# Nanobody swaps against a ribonuclease P protein

The target is the ribonuclease P protein component from an unclassified Spiroplasma.

Target sequence: MKNSRIIKKNYEFEKIITKKNFLKNQSFVIYSIKNNENILKYGISVSKKNWKAWERNKIKRQVRSIIWEYIKTSENHSVDIIVMVRKEFEKKSFNENTNEFIKLVNKLRK

Starting nanobody (numbered sequentially, as is the target): QVKLEESGGGLVQAGGSLRLSCAASGSLSDIKSIGWFRQAPGKEREFVADIFLVSGGTYYADSVKGRFTIYRDNYKNTVYLQMNSLKPEDTAVYYCNAIDYPEGEQYWGQGTQVTVSS

Backbone model:
Amino acid sequence: MKNSRIIKKNYEFEKIITKKNFLKNQSFVIYSIKNNENILKYGISVSKKNWKAWERNKIKRQVRSIIWEYIKTSENHSVDIIVMVRKEFEKKSFNENTNEFIKLVNKLRK
Amino acid sequence: QVKLEESGGGLVQAGGSLRLSCAASGSLSDIKSIGWFRQAPGKEREFVADIFLVSGGTYYADSVKGRFTIYRDNYKNTVYLQMNSLKPEDTAVYYCNAIDYPEGEQYWGQGTQVTVSS
Repeated sequence: MKNSRIIKKNYEFEKIITKKNFLKNQSFVIYSIKNNENILKYGISVSKKNWKAWERNKIKRQVRSIIWEYIKTSENHSVDIIVMVRKEFEKKSFNENTNEFIKLVNKLRK
Repeated sequence: QVKLEESGGGLVQAGGSLRLSCAASGSLSDIKSIGWFRQAPGKEREFVADIFLVSGGTYYADSVKGRFTIYRDNYKNTVYLQMNSLKPEDTAVYYCNAIDYPEGEQYWGQGTQVTVSS
């Protein structure tokens, strides 16, 4: 089956962001909306204000890796999320940012 | 810094109409959307409508679709909420909201009271 977890279209981002349901820590702002599909769907947003194109691509790859590590080790969520990357992300290690992500997404289960 | 000022609230009979205004000022270049939430006494603040400034996309809560219309005036940095066919359950304080992308910061106005009498 094709990977249906990735949110790419602009209007899909807007539908999630418009609900203004978010959690925030040093590394991430995560907007979310529940879905009925028993999977975690995700989109990633990295600012042009803070980073050049090559930096944004590197950050997106790192965030995708963090998200897939979470998906592999956790029960399925029925949630769509938009992961926005804050400037402090670059000051933390991959493991630190993984922990920051897990912390936020686990709050969504509750 | 972004400042939002609401106006246009008031008392109206059921079935009537009101237009709310949200005048935005300050550093607007990073604002992605401006929209409206409302809060009735004893209830949580709920989403009403949103407009995304670059795409022009508009989004509505199911409870207001077909009755409310959100639109903007680019020249005045003002977003409007036209509320038609008002019902007593629309009674609430209406708050203007803006979201700053990429940091996800949100800005809120002071609110304007809308009261719909039967």

All structures and binding effects described here are computed predictions, and none has been measured.

## Tyr59→Ile, Ile99→Val and Tyr101→Leu

The binder's Tyr59, in CDR2, hydrogen-bonds to target Glu14 and rests against Glu14, Lys15 and Thr18. In CDR3, Ile99 contacts target Lys20 and Tyr31, while Tyr101 meets Met84 and hydrogen-bonds to Ser45. Is this mutant predicted to bind less well than the starting design, the running best for now?

Result: Yes, far weaker binding is predicted, so none of the swaps is kept. No reliable bound structure emerges. Losing aromatic surface and hydrogen-bonding hydroxyls may be costly, but the swaps cannot be judged separately.

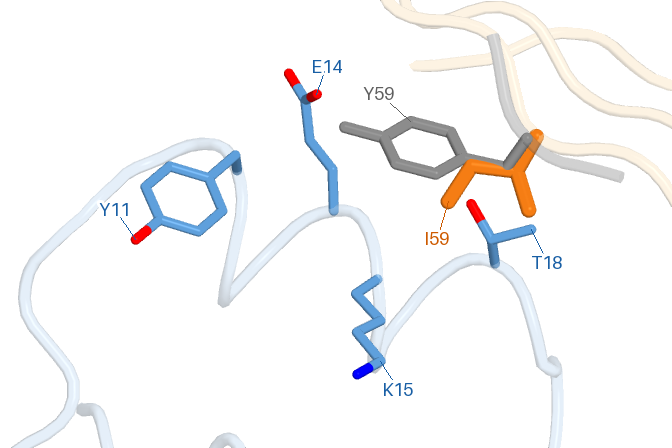
Tyr59→Ile near target Glu14, Lys15 and Thr18, with the old side chain gray, the new one orange and target residues blue. These views use one predicted model apiece and draw its polar contacts as dashes; the text goes by what most predictions agree on, which may be fewer bonds.

## Ser55→Lys

The binder's Ser55, in CDR2, hydrogen-bonds to target Glu14. Is this mutant predicted to bind better, worse or the same as the running best?

Result: About the same, so the swap is not kept. Lys55 only grazes target Asn10 and forms no salt bridge with Glu14, while binder Tyr101 loses its packing against target Ser45. The serine's hydrogen bond seems dispensable.

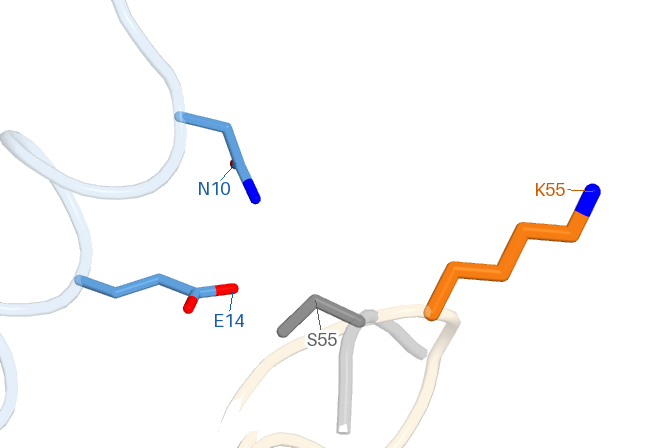
Ser55→Lys beside target Asn10 and Glu14.

## Ser33→Ala, Phe52→Tyr and Tyr101→Ser

The binder's Ser33, in CDR1, brushes target Lys20. Phe52, in CDR2, lies against helical target residues Glu14, Ile17 and Thr18, and Tyr101 meets Ser45 and Met84. Would these swaps tighten or loosen the predicted grip?

Result: Loosen it greatly, and the running best stands. The mutant has no dependable placement on the target. An added hydroxyl at 52 may fit poorly, or serine at 101 may leave too much space empty.

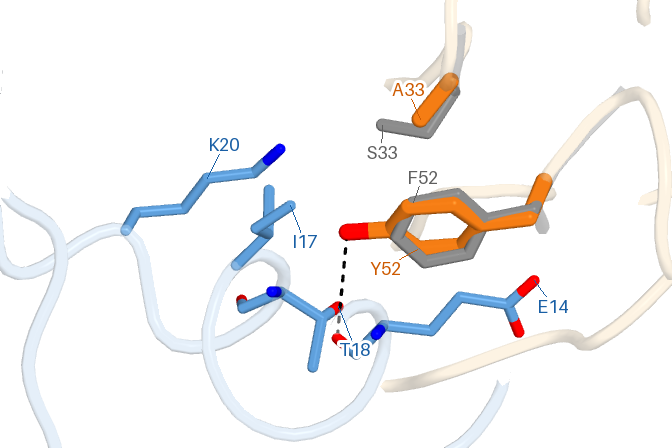
Phe52→Tyr and Ser33→Ala with target Glu14, Ile17, Thr18 and Lys20.

## Phe52→Trp, Tyr59→Thr and Gly104→Ala

The binder's Phe52 and Tyr59 together cover the target helix around Glu14 and Thr18. Gly104, in CDR3, lightly touches target Phe22, Val29 and Tyr31. Are these swaps predicted to harm or help the complex?

Result: Harm it, so none is kept. The binding arrangement becomes uncertain. Enlarging one CDR2 ring while removing the other may spoil the fit to the helix, and any effect of the alanine is hidden.

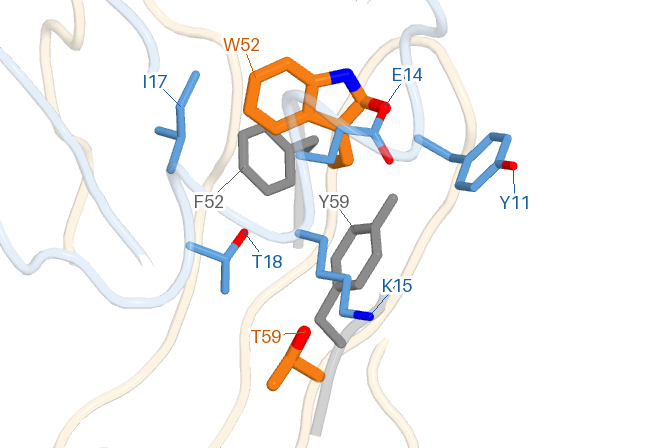
Phe52→Trp and Tyr59→Thr along target Glu14, Lys15, Ile17 and Thr18.

## Phe52→Tyr and Tyr59→Val

Both binder rings contact target Glu14 and Thr18, with Phe52 also reaching Ile17 and Tyr59 reaching Lys15. Does this pair of swaps compromise predicted binding relative to the running best?

Result: Yes, severely, and both are dropped. No trustworthy complex is obtained. With CDR3 unchanged, the loss points to the CDR2 aromatic pair, though either swap could be responsible.

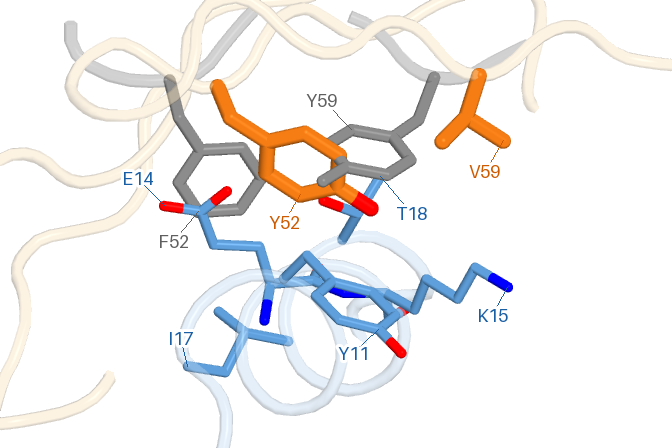
Phe52→Tyr and Tyr59→Val facing target Glu14, Lys15, Ile17 and Thr18.

## Phe52→Met, Pro102→Leu and Gly104→Tyr

The binder's Phe52 sits on the target helix. In CDR3, Pro102 rests against target Ser47 and Lys49, and Gly104 skims Phe22, Val29 and Tyr31. Is this mutant expected to bind less well than the running best?

Result: Yes, much weaker binding is expected, and the running best stays. The mutant's position is unresolved. Methionine lacks the flat ring of phenylalanine, and the bulkier CDR3 residues may crowd or reshape the loop.

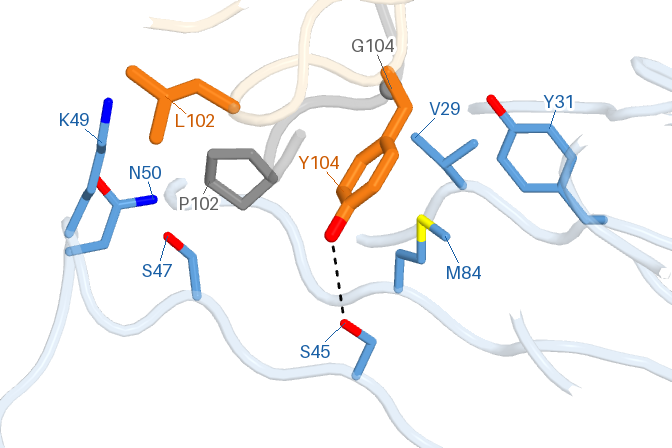
Gly104→Tyr and Pro102→Leu near target Val29, Tyr31, Ser47 and Lys49.

## Tyr101→Ile

The binder's Tyr101 contacts Ser45 and Met84 on the target's strands and hydrogen-bonds to Ser45. Is this mutant's predicted binding better, worse or the same?

Result: Far better, and it becomes the running best. Ile101 nestles against target Ile17, Tyr31 and Met84 and makes a backbone hydrogen bond with Tyr31. Binder Glu103 and Gly104 gain backbone hydrogen bonds with target Lys24, although binder Gln106 loses its packing on target Lys20.

A compact, branched side chain probably suits this hydrophobic patch and lets CDR3 settle against the strands. The earlier leucine at 101 came with other swaps, so it offers no clean comparison.

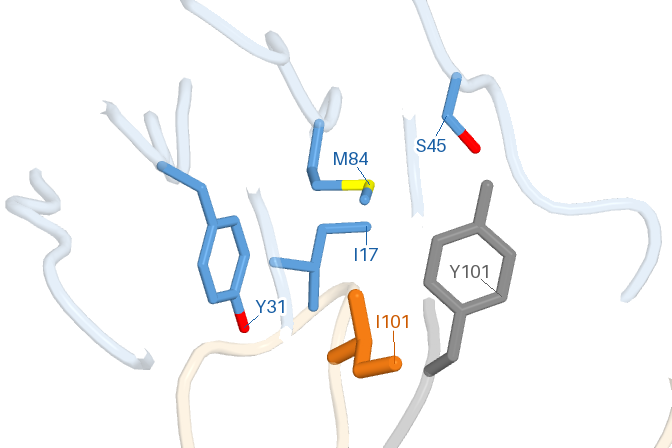
Tyr101→Ile among target Ile17, Tyr31, Ser45 and Met84.

## Ser55→Arg and Ile99→Met

The binder's Ser55 hydrogen-bonds to target Glu14, and Ile99 lies against target Lys20 and Tyr31. Would these swaps tighten or loosen the modelled grip?

Result: Tighten it, and both enter the running best. Arg55 forms a salt bridge with target Glu14 and leans on Asn10. Met99 retains the isoleucine's partners and adds target Phe22, plausibly because its flexible chain reaches farther. Either swap, or both, could supply the gain.

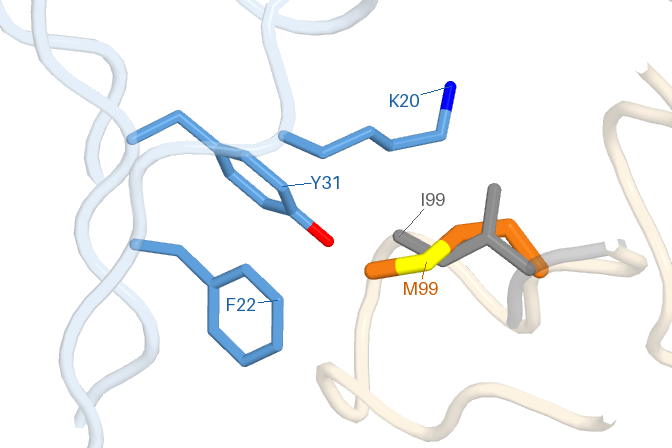
Ile99→Met beside target Lys20, Phe22 and Tyr31.

## Arg55→Ser and Ile101→Gln

The binder's Arg55 pairs with target Glu14 and touches Asn10. Ile101 sits against target Ile17, Tyr31 and Met84. Are these swaps expected to be harmful or helpful to the complex?

Result: Harmful, so the running best holds. Ser55 trades the salt bridge for a hydrogen bond to Glu14. Gln101 keeps the isoleucine's partners and the backbone bond with Tyr31, but a polar amide may be less comfortable in those hydrophobic surroundings. The share of each swap is unknown.

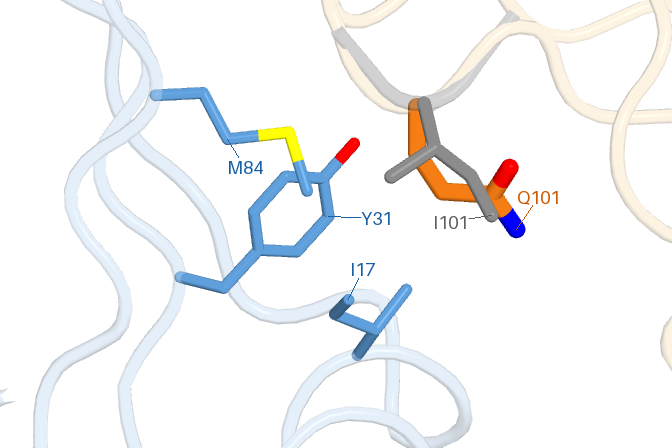
Ile101→Gln with target Ile17, Tyr31 and Met84.

## Arg55→Phe, Glu103→Pro and Gly104→Phe

The binder's Arg55 forms a salt bridge with target Glu14, and Glu103 forms one with target Arg86. Both Glu103 and Gly104 make backbone hydrogen bonds with target Lys24. Do these swaps compromise expected binding?

Result: Yes, badly, and all are discarded. No convincing bound arrangement remains. The new side chains cannot form salt bridges, proline has no backbone NH to donate, and a ring at 104 may not fit.

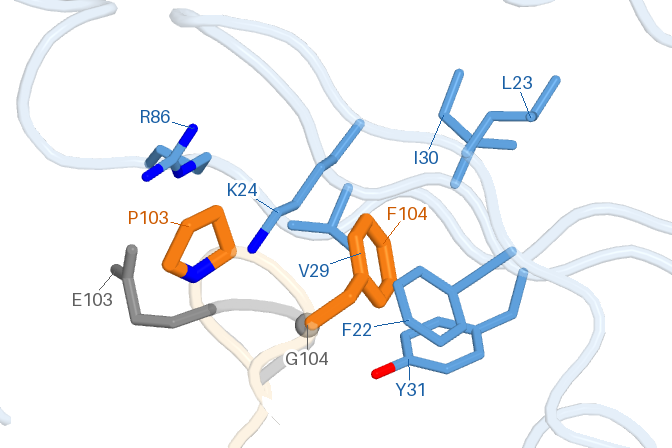
Gly104→Phe and Glu103→Pro, overlaid on the earlier design's pose, near target Phe22, Lys24, Val29 and Arg86.

## Gly57→Ser

The binder's Gly57, in CDR2, has only a faint contact with target Glu14. Is this mutant predicted to bind less well than the running best?

Result: No, comparable binding is predicted, and Gly57 stays. Ser57 hydrogen-bonds to Glu14, and binder Arg55 now packs against that glutamate too. Another bond may add little where the target residue already has polar partners.

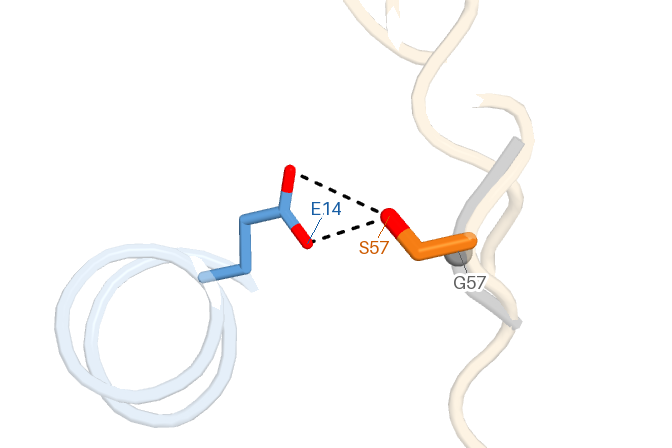
Gly57→Ser next to target Glu14.

## Ser33→Leu, Pro102→Asp and Gly104→Ala

The binder's Ser33 grazes target Lys20, and Pro102 now only brushes target Val29, Met84 and Arg86. Gly104 makes a backbone hydrogen bond with target Lys24. Is this mutant predicted to bind better, worse or the same?

Result: Better, and all three swaps join the running best. Ala104 rests on target Phe22 and Val29 in place of the Lys24 bond. Leu33 lightly touches target Ile17 and Lys20, and Asp102 skims Val29, Ser45, Ser47, Met84 and Arg86. Binder Asp30 gains packing on target Lys49, while binder Ile101 and Gln106 lose theirs on target Tyr31 and Phe22, respectively.

The alanine's methyl may fill a small hydrophobic gap, and aspartate may suit the nearby positive charge, but no swap is isolated. Ala104 also appeared in a mutant that fared worse, where the CDR2 rings were changed.

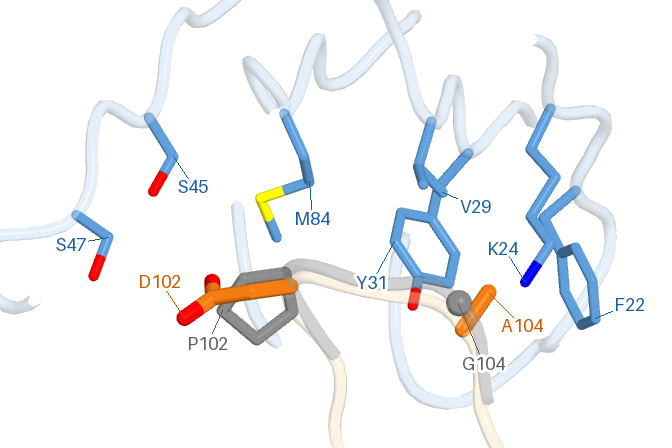
Gly104→Ala and Pro102→Asp near target Phe22, Lys24, Val29, Ser47 and Met84.

## Asn97→Ser

The binder's Asn97, at the base of CDR3, makes slight contact with target Lys20. Would this swap tighten or loosen the predicted grip?

Result: Neither, likely, and Asn97 stays. Ser97 has no lasting contact with the target, which suggests that the asparagine's touch contributes little.

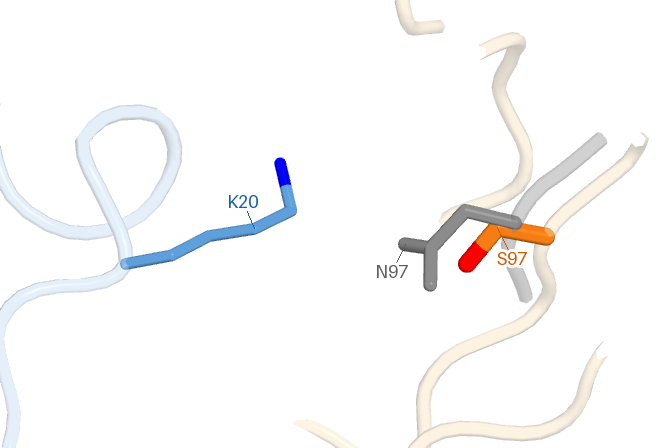
Asn97→Ser near target Lys20.

## Phe52→Ile, Arg55→Asp and Asn97→Asp

The binder's Phe52 covers target Glu14, Ile17 and Thr18, Arg55 pairs with Glu14, and Asn97 brushes Lys20. Are these swaps predicted to harm or help the complex?

Result: Harm it greatly, so none is kept. Ile52 reaches only Glu14, and Asp55 puts a negative charge beside that same glutamate. Binder Asp50 loses its hydrogen bond to target Thr18. Asp97 gains a salt bridge with Lys20 and binder Leu33 meets Thr18, but lost packing and charge repulsion probably outweigh these additions.

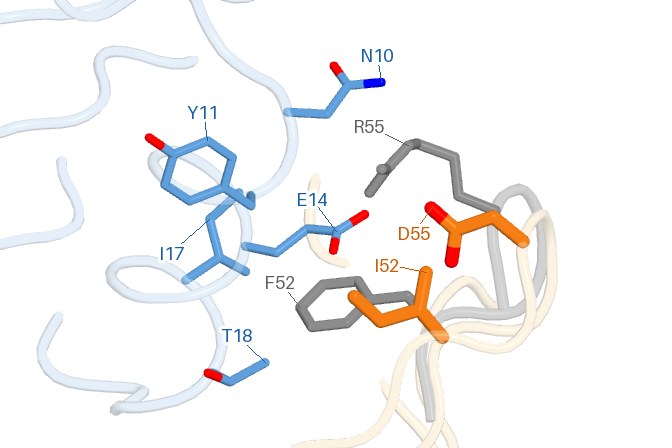
Phe52→Ile and Arg55→Asp around target Asn10, Glu14, Ile17 and Thr18.

## Asp102→Asn, Ala104→Phe and Glu105→Trp

In the binder's CDR3, Asp102 loosely borders target Ser47, Met84 and Arg86, among others. Ala104 sits on target Phe22 and Val29, and Glu105 forms a salt bridge with Lys24. Do these swaps compromise modelled binding?

Result: Yes, heavily, leaving the running best unchanged. The mutant cannot be placed reliably. It gives up negative charges facing a basic surface and adds large rings, and either change could unseat the loop.

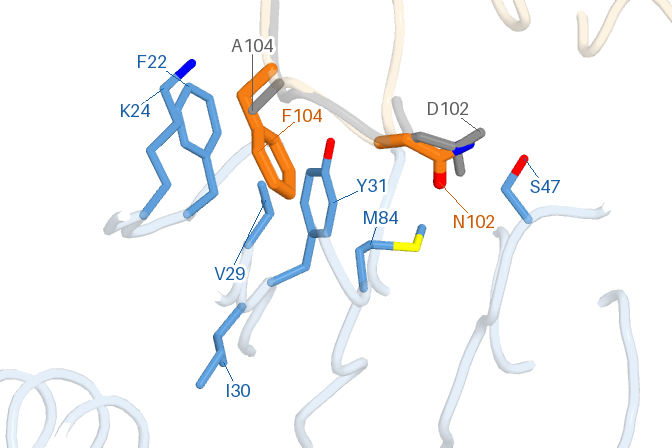
Ala104→Phe and Asp102→Asn, overlaid on the earlier design's pose, near target Phe22, Val29, Ser47 and Met84.

## Leu33→Arg and Asp102→Gln

The binder's Leu33 grazes target Ile17 and Lys20, while Asp102 lightly touches Val29, Ser45, Ser47, Met84 and Arg86. Is this mutant expected to bind less well than the running best?

Result: Yes, far weaker binding is expected, and both swaps are dropped. Gln102 hydrogen-bonds to target Ser45 and the backbones of Ser45 and Val85, and lies against Ser47 and Met84. Binder Gln106 also gains a hydrogen bond to target Lys20.

However, Arg33 brings positive charge close to Lys20, which loses its salt bridge with binder Asp50 and its packing with binder Met99. The bridge from binder Arg55 to target Glu14 also disappears. Repulsion is a plausible cause, although the glutamine cannot be cleared.

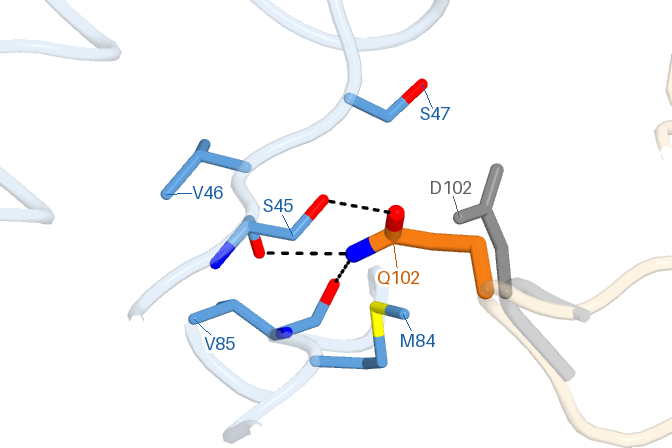
Asp102→Gln beside target Ser45, Ser47, Met84 and Val85.

## Arg55→Pro and Gly57→Ala

The binder's Arg55 touches target Asn10 and forms a salt bridge with Glu14, which Gly57 just skims. Is this mutant's expected binding better, worse or the same?

Result: The same, roughly, so the running best stays. Pro55 and Ala57 each only graze Glu14. The salt bridge therefore looks nonessential, unless a stiffer loop compensates for its loss.

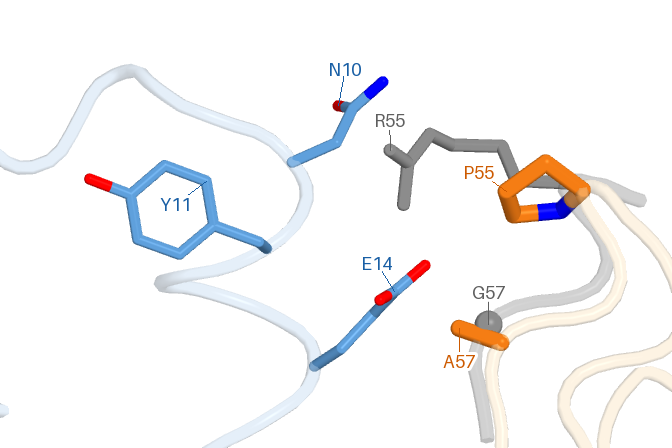
Arg55→Pro and Gly57→Ala near target Asn10, Tyr11 and Glu14.

## Phe52→Tyr, Arg55→Glu and Ala104→Val

The binder's Phe52 lies on target Glu14, Ile17 and Thr18, Arg55 pairs with Glu14, and Ala104 contacts Phe22 and Val29. Would these swaps tighten or loosen the predicted grip?

Result: Loosen it sharply, and none is kept. No credible complex emerges. Glu55 may repel target Glu14, while the hydroxyl at 52 or the extra bulk at 104 may disturb a close fit.

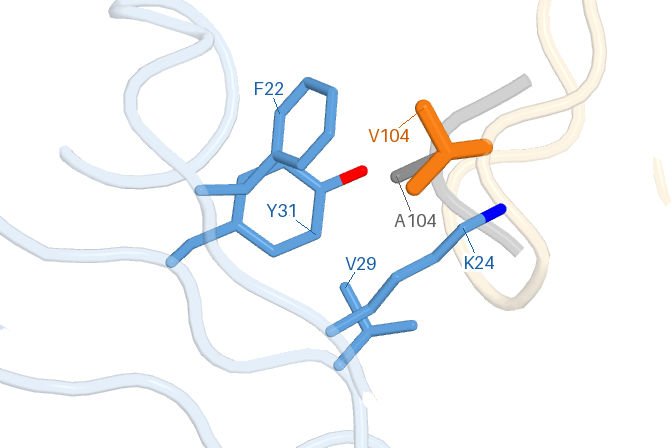
Ala104→Val with target Phe22, Lys24, Val29 and Tyr31.

## The best design

The overall best carries Ser33→Leu, Ser55→Arg, Ile99→Met, Tyr101→Ile, Pro102→Asp and Gly104→Ala. It is predicted to bind far better than the starting nanobody, and its interface is modelled with confidence.

Final sequence: QVKLEESGGGLVQAGGSLRLSCAASGSLSDIKLIGWFRQAPGKEREFVADIFLVRGGTYYADSVKGRFTIYRDNYKNTVYLQMNSLKPEDTAVYYCNAMDIDEAEQYWGQGTQVTVSS

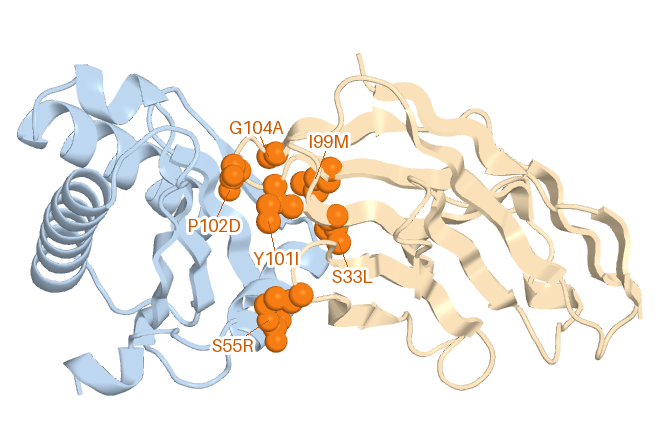
The whole final complex, with the target pale blue, the binder pale orange and side chains that differ from the start as orange spheres.

## What this target wants from a binder

The predictions favor hydrophobic CDR3 side chains of suitable size against the target's strands. The clearest case is binder Ile101, the only swap to improve predicted binding on its own, which ends up against target Ile17 and Met84 with a backbone bond to Tyr31. Binder Met99 near target Phe22 and Tyr31, and Ala104 on Phe22 and Val29, fit the same pattern, though each arrived with other swaps. Every mutant with something larger than alanine at 104 fares far worse.

On the target helix spanning Glu14 to Thr18, the predictions favor keeping binder Phe52 and Tyr59. Every mutant replacing either loses ground, although none changes one alone. Binder positions 55, 57 and 97 look more tolerant.

The favored designs also match the target's charges. Binder Asp30, Asp50, Glu103 and Glu105 pair with target Lys49, Lys20, Arg86 and Lys24, respectively, and binder Phe37 rests against Lys20. The predictions argue against a positive residue at binder position 33, near target Lys20, and a negative one at 55, near target Glu14. They give little reason to add polar bonds at the expense of hydrophobic fit or charge matching.